Replacements in a nanobody against a nuclear transport factor 2 family protein

The target is a nuclear transport factor 2 family protein from Sphingobacteriaceae.

Target sequence: MKTLKYLPVPPWDMETAALRLKLLEDDFNSLDAKRISDNFTVEAEVRFGTHFLRGRGEIRKFIAADLATRNSYKLNLDLWGALKGRMALRFELEWSDADEKPYKSYGIQVFQFDDEGSITMNFVSFNDQELS

Starting nanobody, numbered sequentially along the chain: QVQLVESGGGLVQPGGSLRLSCAASGFTFSDKQMNWVRQPPGKGLEWVSAISGSGDSTYYADSVEGRFTIIRDNDKKMVYLQMTSLKTEDTAVYYCARVVVWKGDGGTLVVDPEGQGTQVTVSS

Predicted structure:
Amino acid sequence: MKTLKYLPVPPWDMETAALRLKLLEDDFNSLDAKRISDNFTVEAEVRFGTHFLRGRGEIRKFIAADLATRNSYKLNLDLWGALKGRMALRFELEWSDADEKPYKSYGIQVFQFDDEGSITMNFVSFNDQELS
Amino acid sequence: QVQLVESGGGLVQPGGSLRLSCAASGFTFSDKQMNWVRQPPGKGLEWVSAISGSGDSTYYADSVEGRFTIIRDNDKKMVYLQMTSLKTEDTAVYYCARVVVWKGDGGTLVVDPEGQGTQVTVSS
């Protein structure tokens, strides 16, 4: 018997996937690397652009370093599809750099979740646009 | 017109048993995760239990694990909560709910109860 961590859980429909995604979006917008990385299983795999990360420890370290480069962080996740334990979405990220130059990042990512609602795989691609 | 009607509550002594029922209509019941939540006197809502659409997976809050059992009957569009070894702290209005957003380590709970609930009172 495993300790339940999240509701709702897979298998996803669009409503339950959107609700789980809102929890994830809130965690990212908290800017807390531990809170964000806790969404992932201990052995999760992430590809963030061309960075390959394996395990919650590497994921947490990467997130902490990435967040440190971004000010005024605001992530918006837009669910496009969900089936079984998988989600596909678009995202937009507003942020500014150390010189307060504003950027917007446009991306796509996919997820695989386990039966308890934790992320086992996440593949992310995106492009940055300077807004000035 | 989603409708959830809870019943089966009552007064019971500590150590006793009750079986709550939830009759569902107005949605495709068999593919929806279902939940029990409760509201103790003067307190906010607490998540109690969840069951997958198929009934193959069940989940319980730590405070009720081992004492409560969630069951569904998809043909009759019913969810049940079999409660045993009841304690005074189980006193609450019990609601079934389709949609629960819950995060076990952070205390997040978002529920929109759709029925009137059923009162369970455990007292000597």

All structures and binding effects are computed rather than measured, with designs compared by a model's rating of the interface.

1. Problem: In the starting binder, the first parent, Val100 grazes target Leu7 and Pro8. Binder Trp102 lies along target Leu4 through Leu7 and shares a backbone hydrogen bond with Leu7. How does V100L/W102F fare? Solution: It ranks far worse, and the parent stays. The model cannot place the variant reliably. A longer side chain at 100 or a smaller ring at 102 could spoil the fit.

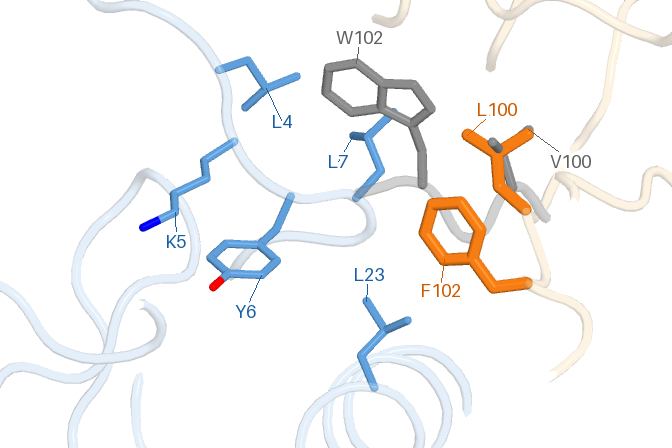
V100L/W102F is overlaid on the parent's pose, with old side chains gray, new ones orange, and target Leu4 through Leu7 and Leu23 blue. Only one of the repeated predictions is pictured each time, with dashes for its possible hydrogen bonds; a bond that most other predictions lack is treated as absent in the text.

2. Problem: Binder Gly104 makes a backbone hydrogen bond with target Lys5, and binder Asp105 sits near the similarly charged target Asp38. What does G104A/D105T do? Solution: The modelled interface improves, making this the parent. Ala104 keeps the bond and adds packing against Lys5, while Thr105 has no lasting contact. The added methyl or reduced repulsion could explain the gain.

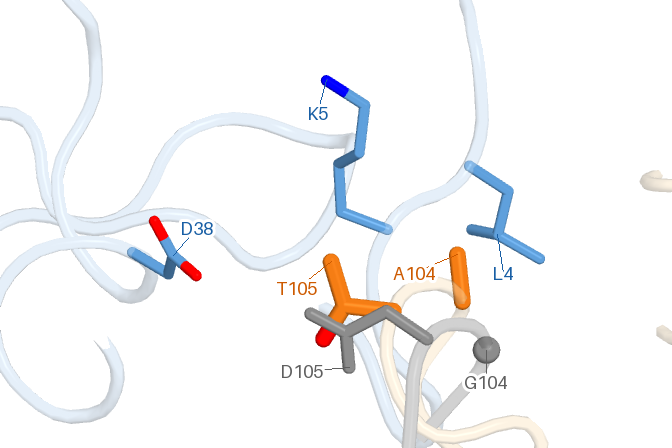
G104A/D105T is shown with target Leu4, Lys5 and Asp38.

3. Problem: Binder Gln33 touches target Val9 and hydrogen-bonds to its backbone. Binder Lys103 rests on target Tyr6 and forms a salt bridge with Asp27, close to Arg35, while binder Thr108 has no steady partner. How does Q33V/K103R/T108V rank? Solution: It ranks better and becomes the parent. Arg103 retains lysine's contacts and adds a hydrogen bond to the target Leu23 backbone. Val33 only brushes Val9, and Val108 makes no steady contact. Elsewhere, binder Lys32 loses its salt bridge to target Asp13, binder Tyr59 loses its bond to the target Asp115 backbone, and binder Asp112 nears target Glu15. Arginine's extra hydrogen-bond donors may help, but no replacement can be credited alone.

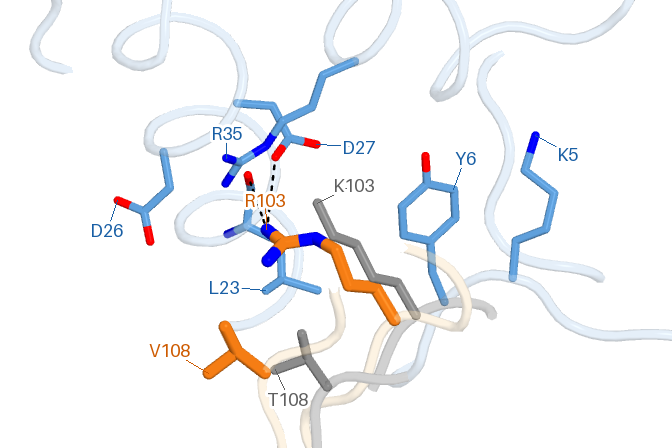
K103R/T108V appears with target Tyr6, Leu23, Asp27 and Arg35.

4. Problem: Binder Val100 contacts target Leu7, binder Trp102 covers target Leu4 through Leu7, and binder Asp112 lies near the negative charge of target Glu15. What follows from V100L/W102L/D112G? Solution: The variant is far inferior by the score and is dropped. No dependable pose emerges. Any relief of repulsion may be outweighed by disturbed packing around Leu7 or by glycine's flexibility.

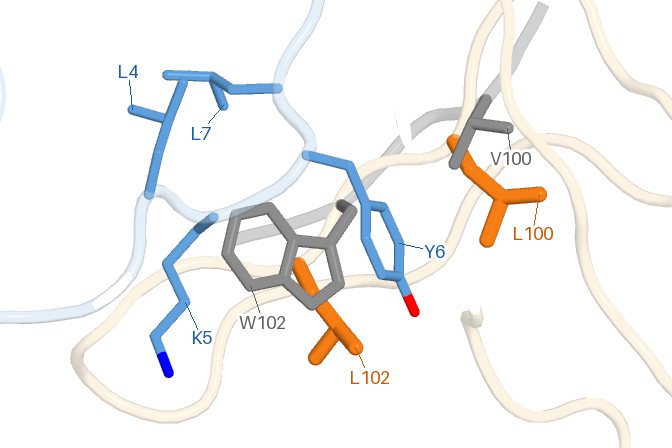
V100L/W102L is shown beside target Leu4 through Leu7.

5. Problem: Binder Tyr59 leans on target Leu4, and binder Val101 meets Leu19 and Leu23 on a target helix. How does Y59I/V101M compare? Solution: The modelled interface deteriorates sharply, so the parent stands. The variant's placement is uncertain. Losing the aromatic ring or lengthening the side chain facing the helix could each be responsible.

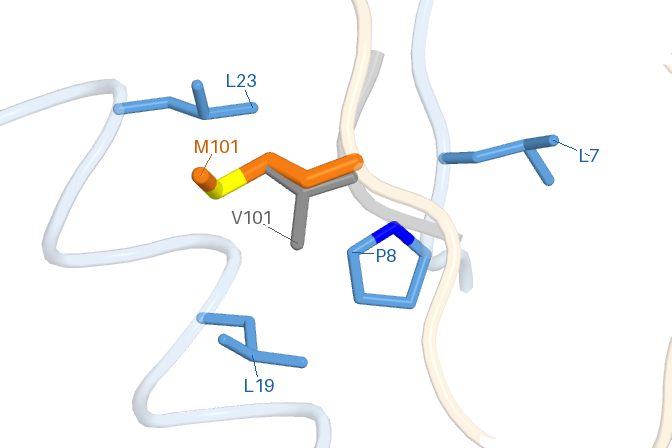
V101M is drawn among target Leu7, Pro8, Leu19 and Leu23.

6. Problem: Binder Val100 sits against target Leu7. What happens with V100T, which exchanges a methyl for a hydroxyl? Solution: It ranks far worse, and valine stays. Thr100 still touches Leu7, the binder regains its Lys32 and Tyr59 bonds to target Asp13 and Asp115, and binder Asp112 is no longer near target Glu15. These contacts do not explain the loss. Placing a polar hydroxyl against leucine may be costly.

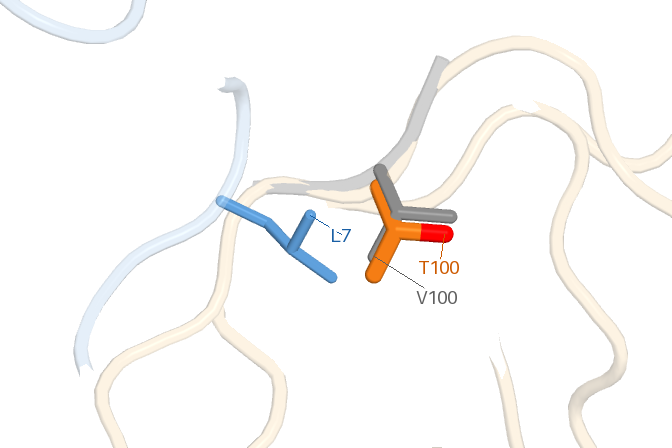
V100T is shown next to target Leu7.

7. Problem: Binder Thr105 has no persistent target contact. What does T105D, restoring the starting residue, do? Solution: The result is superior by the score and becomes the parent. Asp105 also lacks a steady partner. Binder Arg103 loses its bond to target Leu23, and binder Asp112 is no longer close to target Glu15, so the contacts offer no clear explanation. The result hints that G104A supplied the gain in trial 2, although the surrounding sequence has since changed.

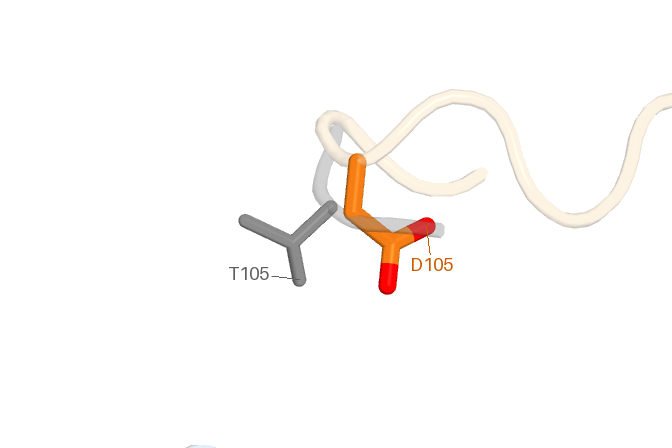
T105D is shown with no target residue near enough to draw.

8. Problem: Binder Val99 lightly touches Glu15 and Leu19 on the target helix. How does V99E fare? Solution: The modelled interface deteriorates greatly, and the replacement is discarded. There is no trustworthy pose to inspect, but a carboxylate probably suits neither the acidic Glu15 nor the nonpolar Leu19.

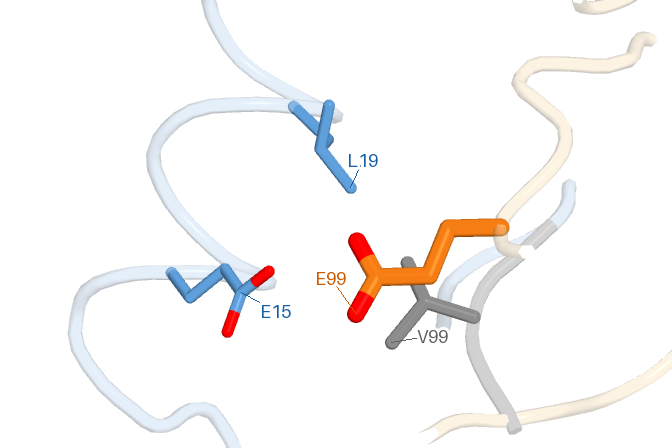
V99E appears beside target Glu15 and Leu19.

9. Problem: Binder Val101 nestles against target Leu19 and Leu23. What does V101M do alone? Solution: It ranks far worse, leaving the parent unchanged. The model finds no convincing arrangement. Methionine is also hydrophobic, so its longer, unbranched shape is the likely difficulty. This replacement could account for trial 5, leaving the effect of Y59I unknown.

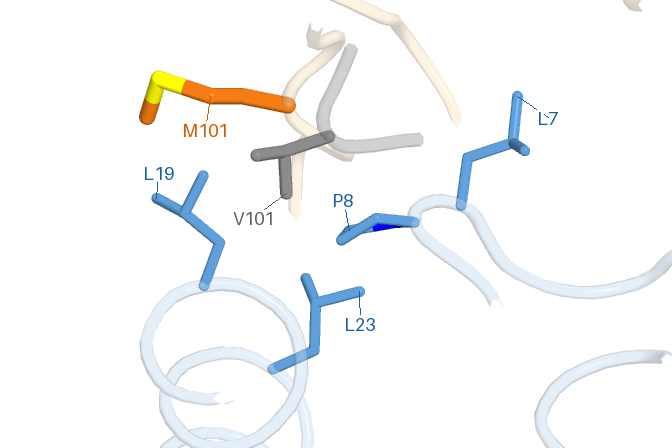
V101M is overlaid on the parent's pose near target Leu7, Pro8, Leu19 and Leu23.

10. Problem: Binder Val33 skims target Val9, and binder Val108 now rests against target Leu23. How does V33K/V108I compare? Solution: By the score it is far inferior, and both valines remain. Its contacts cannot be assigned reliably. Lysine may bring charge into a nonpolar patch, or isoleucine may crowd Leu23.

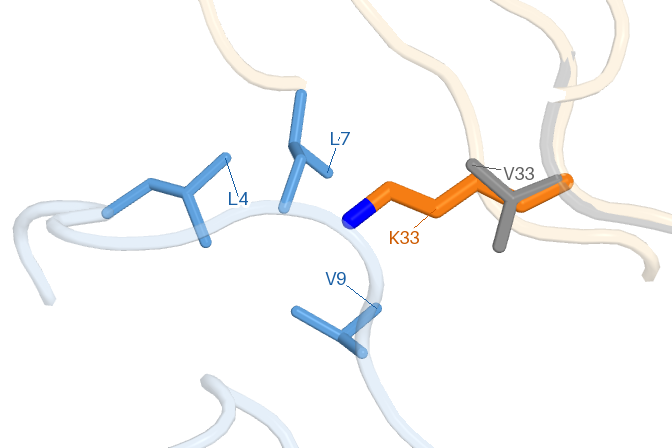
V33K is overlaid on the parent's pose with target Leu4, Leu7 and Val9.

11. Problem: Binder Val100 contacts target Leu7. What comes of V100I, which keeps the branching and adds one carbon? Solution: The variant ranks far worse and is set aside. It has no well-defined pose. Together with V100T, this suggests that the position needs a side chain both small and nonpolar.

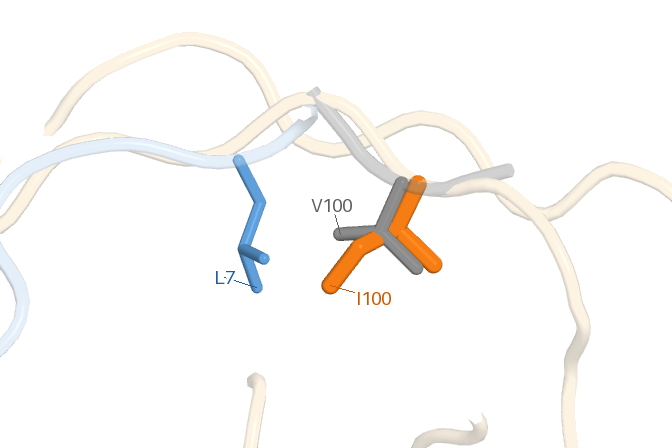
V100I is drawn beside target Leu7.

12. Problem: Binder Val33 grazes target Val9, while binder Arg103 touches target Tyr6 and pairs with Asp27 near Arg35. How does V33E/R103Y rank? Solution: It ranks far below the parent, which is retained. The model cannot settle on a placement. Tyrosine cannot form the salt bridge, and glutamate puts charge near a nonpolar residue, so either could contribute.

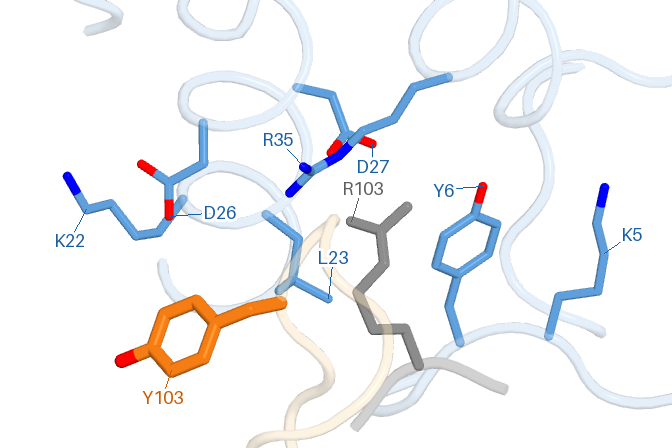
R103Y is overlaid on the parent's pose near target Tyr6, Leu23, Asp27 and Arg35.

13. Problem: Binder Tyr59 meets target Leu4, binder Val100 meets target Leu7, and binder Arg103 engages target Tyr6 and Asp27. What does Y59V/V100I/R103H do? Solution: The modelled interface deteriorates severely, and nothing is carried forward. No reliable pose results. V100I alone causes a large loss, so the other two replacements cannot be judged here.

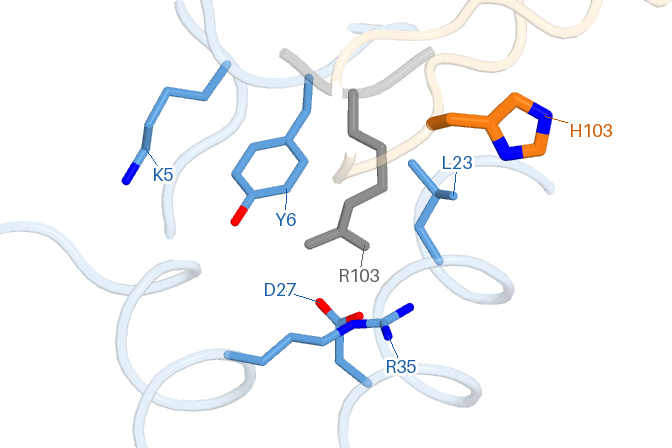
R103H is overlaid on the parent's pose with target Tyr6, Leu23, Asp27 and Arg35.

14. Problem: Binder Val100 touches target Leu7, binder Trp102 spans target Leu4 through Leu7, and binder Val108 touches target Leu23. How does V100I/W102L/V108T fare? Solution: It is far inferior by the score, so the parent holds. Its placement is again uncertain. V100I probably suffices to explain the result, which says little about positions 102 and 108.

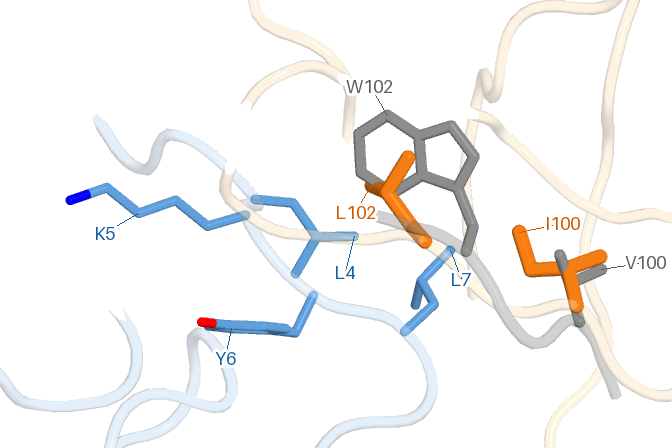
V100I/W102L appears with target Leu4 through Leu7.

15. Problem: Binder Trp102 lies against target Leu4, Lys5, Tyr6 and Leu7, with a backbone hydrogen bond to Leu7. What happens with W102Q? Solution: It ranks better and is kept. Gln102 preserves the bond and packing with Leu7, gives up the other packing, and hydrogen-bonds to the Leu4 backbone. Binder Val33 now sits against target Val9, and the backbone of binder Tyr60 bonds to target Lys2 and Thr3. An amide may suit this target loop because it can satisfy exposed backbone groups. The earlier losses involving position 102 all included a replacement of Val100, so they never established a need for tryptophan.

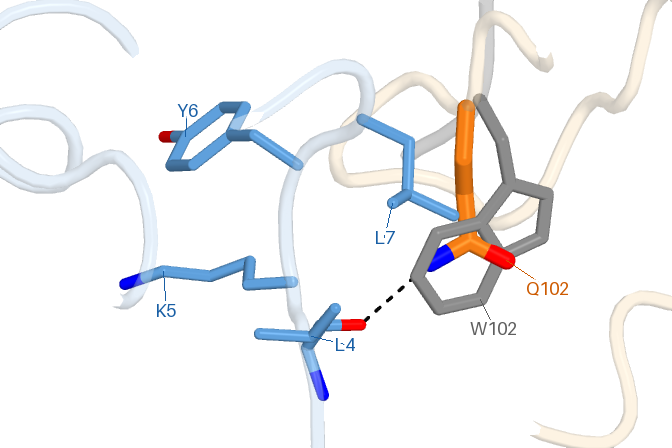
W102Q is shown alongside target Leu4, Lys5, Tyr6 and Leu7.

The best design overall carries Q33V/W102Q/K103R/G104A/T108V. It ranks far better than the start, and its interface is predicted with confidence.

Final sequence: QVQLVESGGGLVQPGGSLRLSCAASGFTFSDKVMNWVRQPPGKGLEWVSAISGSGDSTYYADSVEGRFTIIRDNDKKMVYLQMTSLKTEDTAVYYCARVVVQRADGGVLVVDPEGQGTQVTVSS

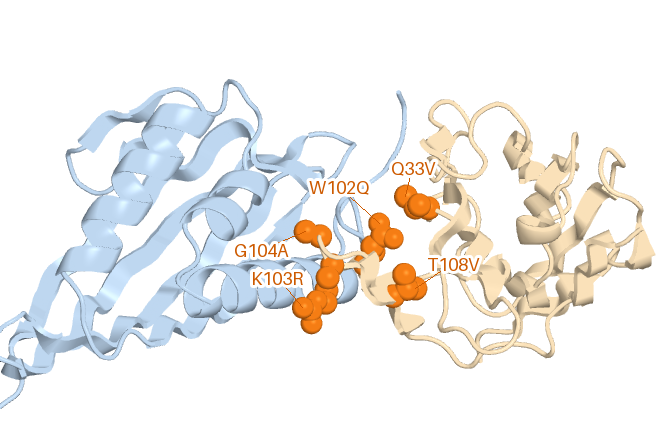
The final complex shows the target in pale blue and the binder in pale orange, with side chains that differ from the start as orange spheres.

The predictions favor a binder that follows the target's N-terminal loop with hydrogen bonds and nonpolar packing. Binder Gln102 and the Tyr60 backbone supply the bonds, while binder Val33, Trp47, Tyr59, Val100 and Ala104 pack along target Lys2 through Val9. Against the target helix, binder Val99 meets Thr16, binder Val101 meets Leu19 and Leu23, and binder Arg98 forms a salt bridge with Glu15.

The clearest preferences are for compact, nonpolar valines at binder positions 99 to 101, glutamine over tryptophan at 102, and aspartate over threonine at 105. Support for binder Val33, Arg103, Ala104 and Val108 comes only from combined replacements, and the Arg103 salt bridge is absent from the final model. The predictions argue against negative charge at 99, added bulk or polarity at 100, a long side chain at 101 and, less certainly, charge at 33.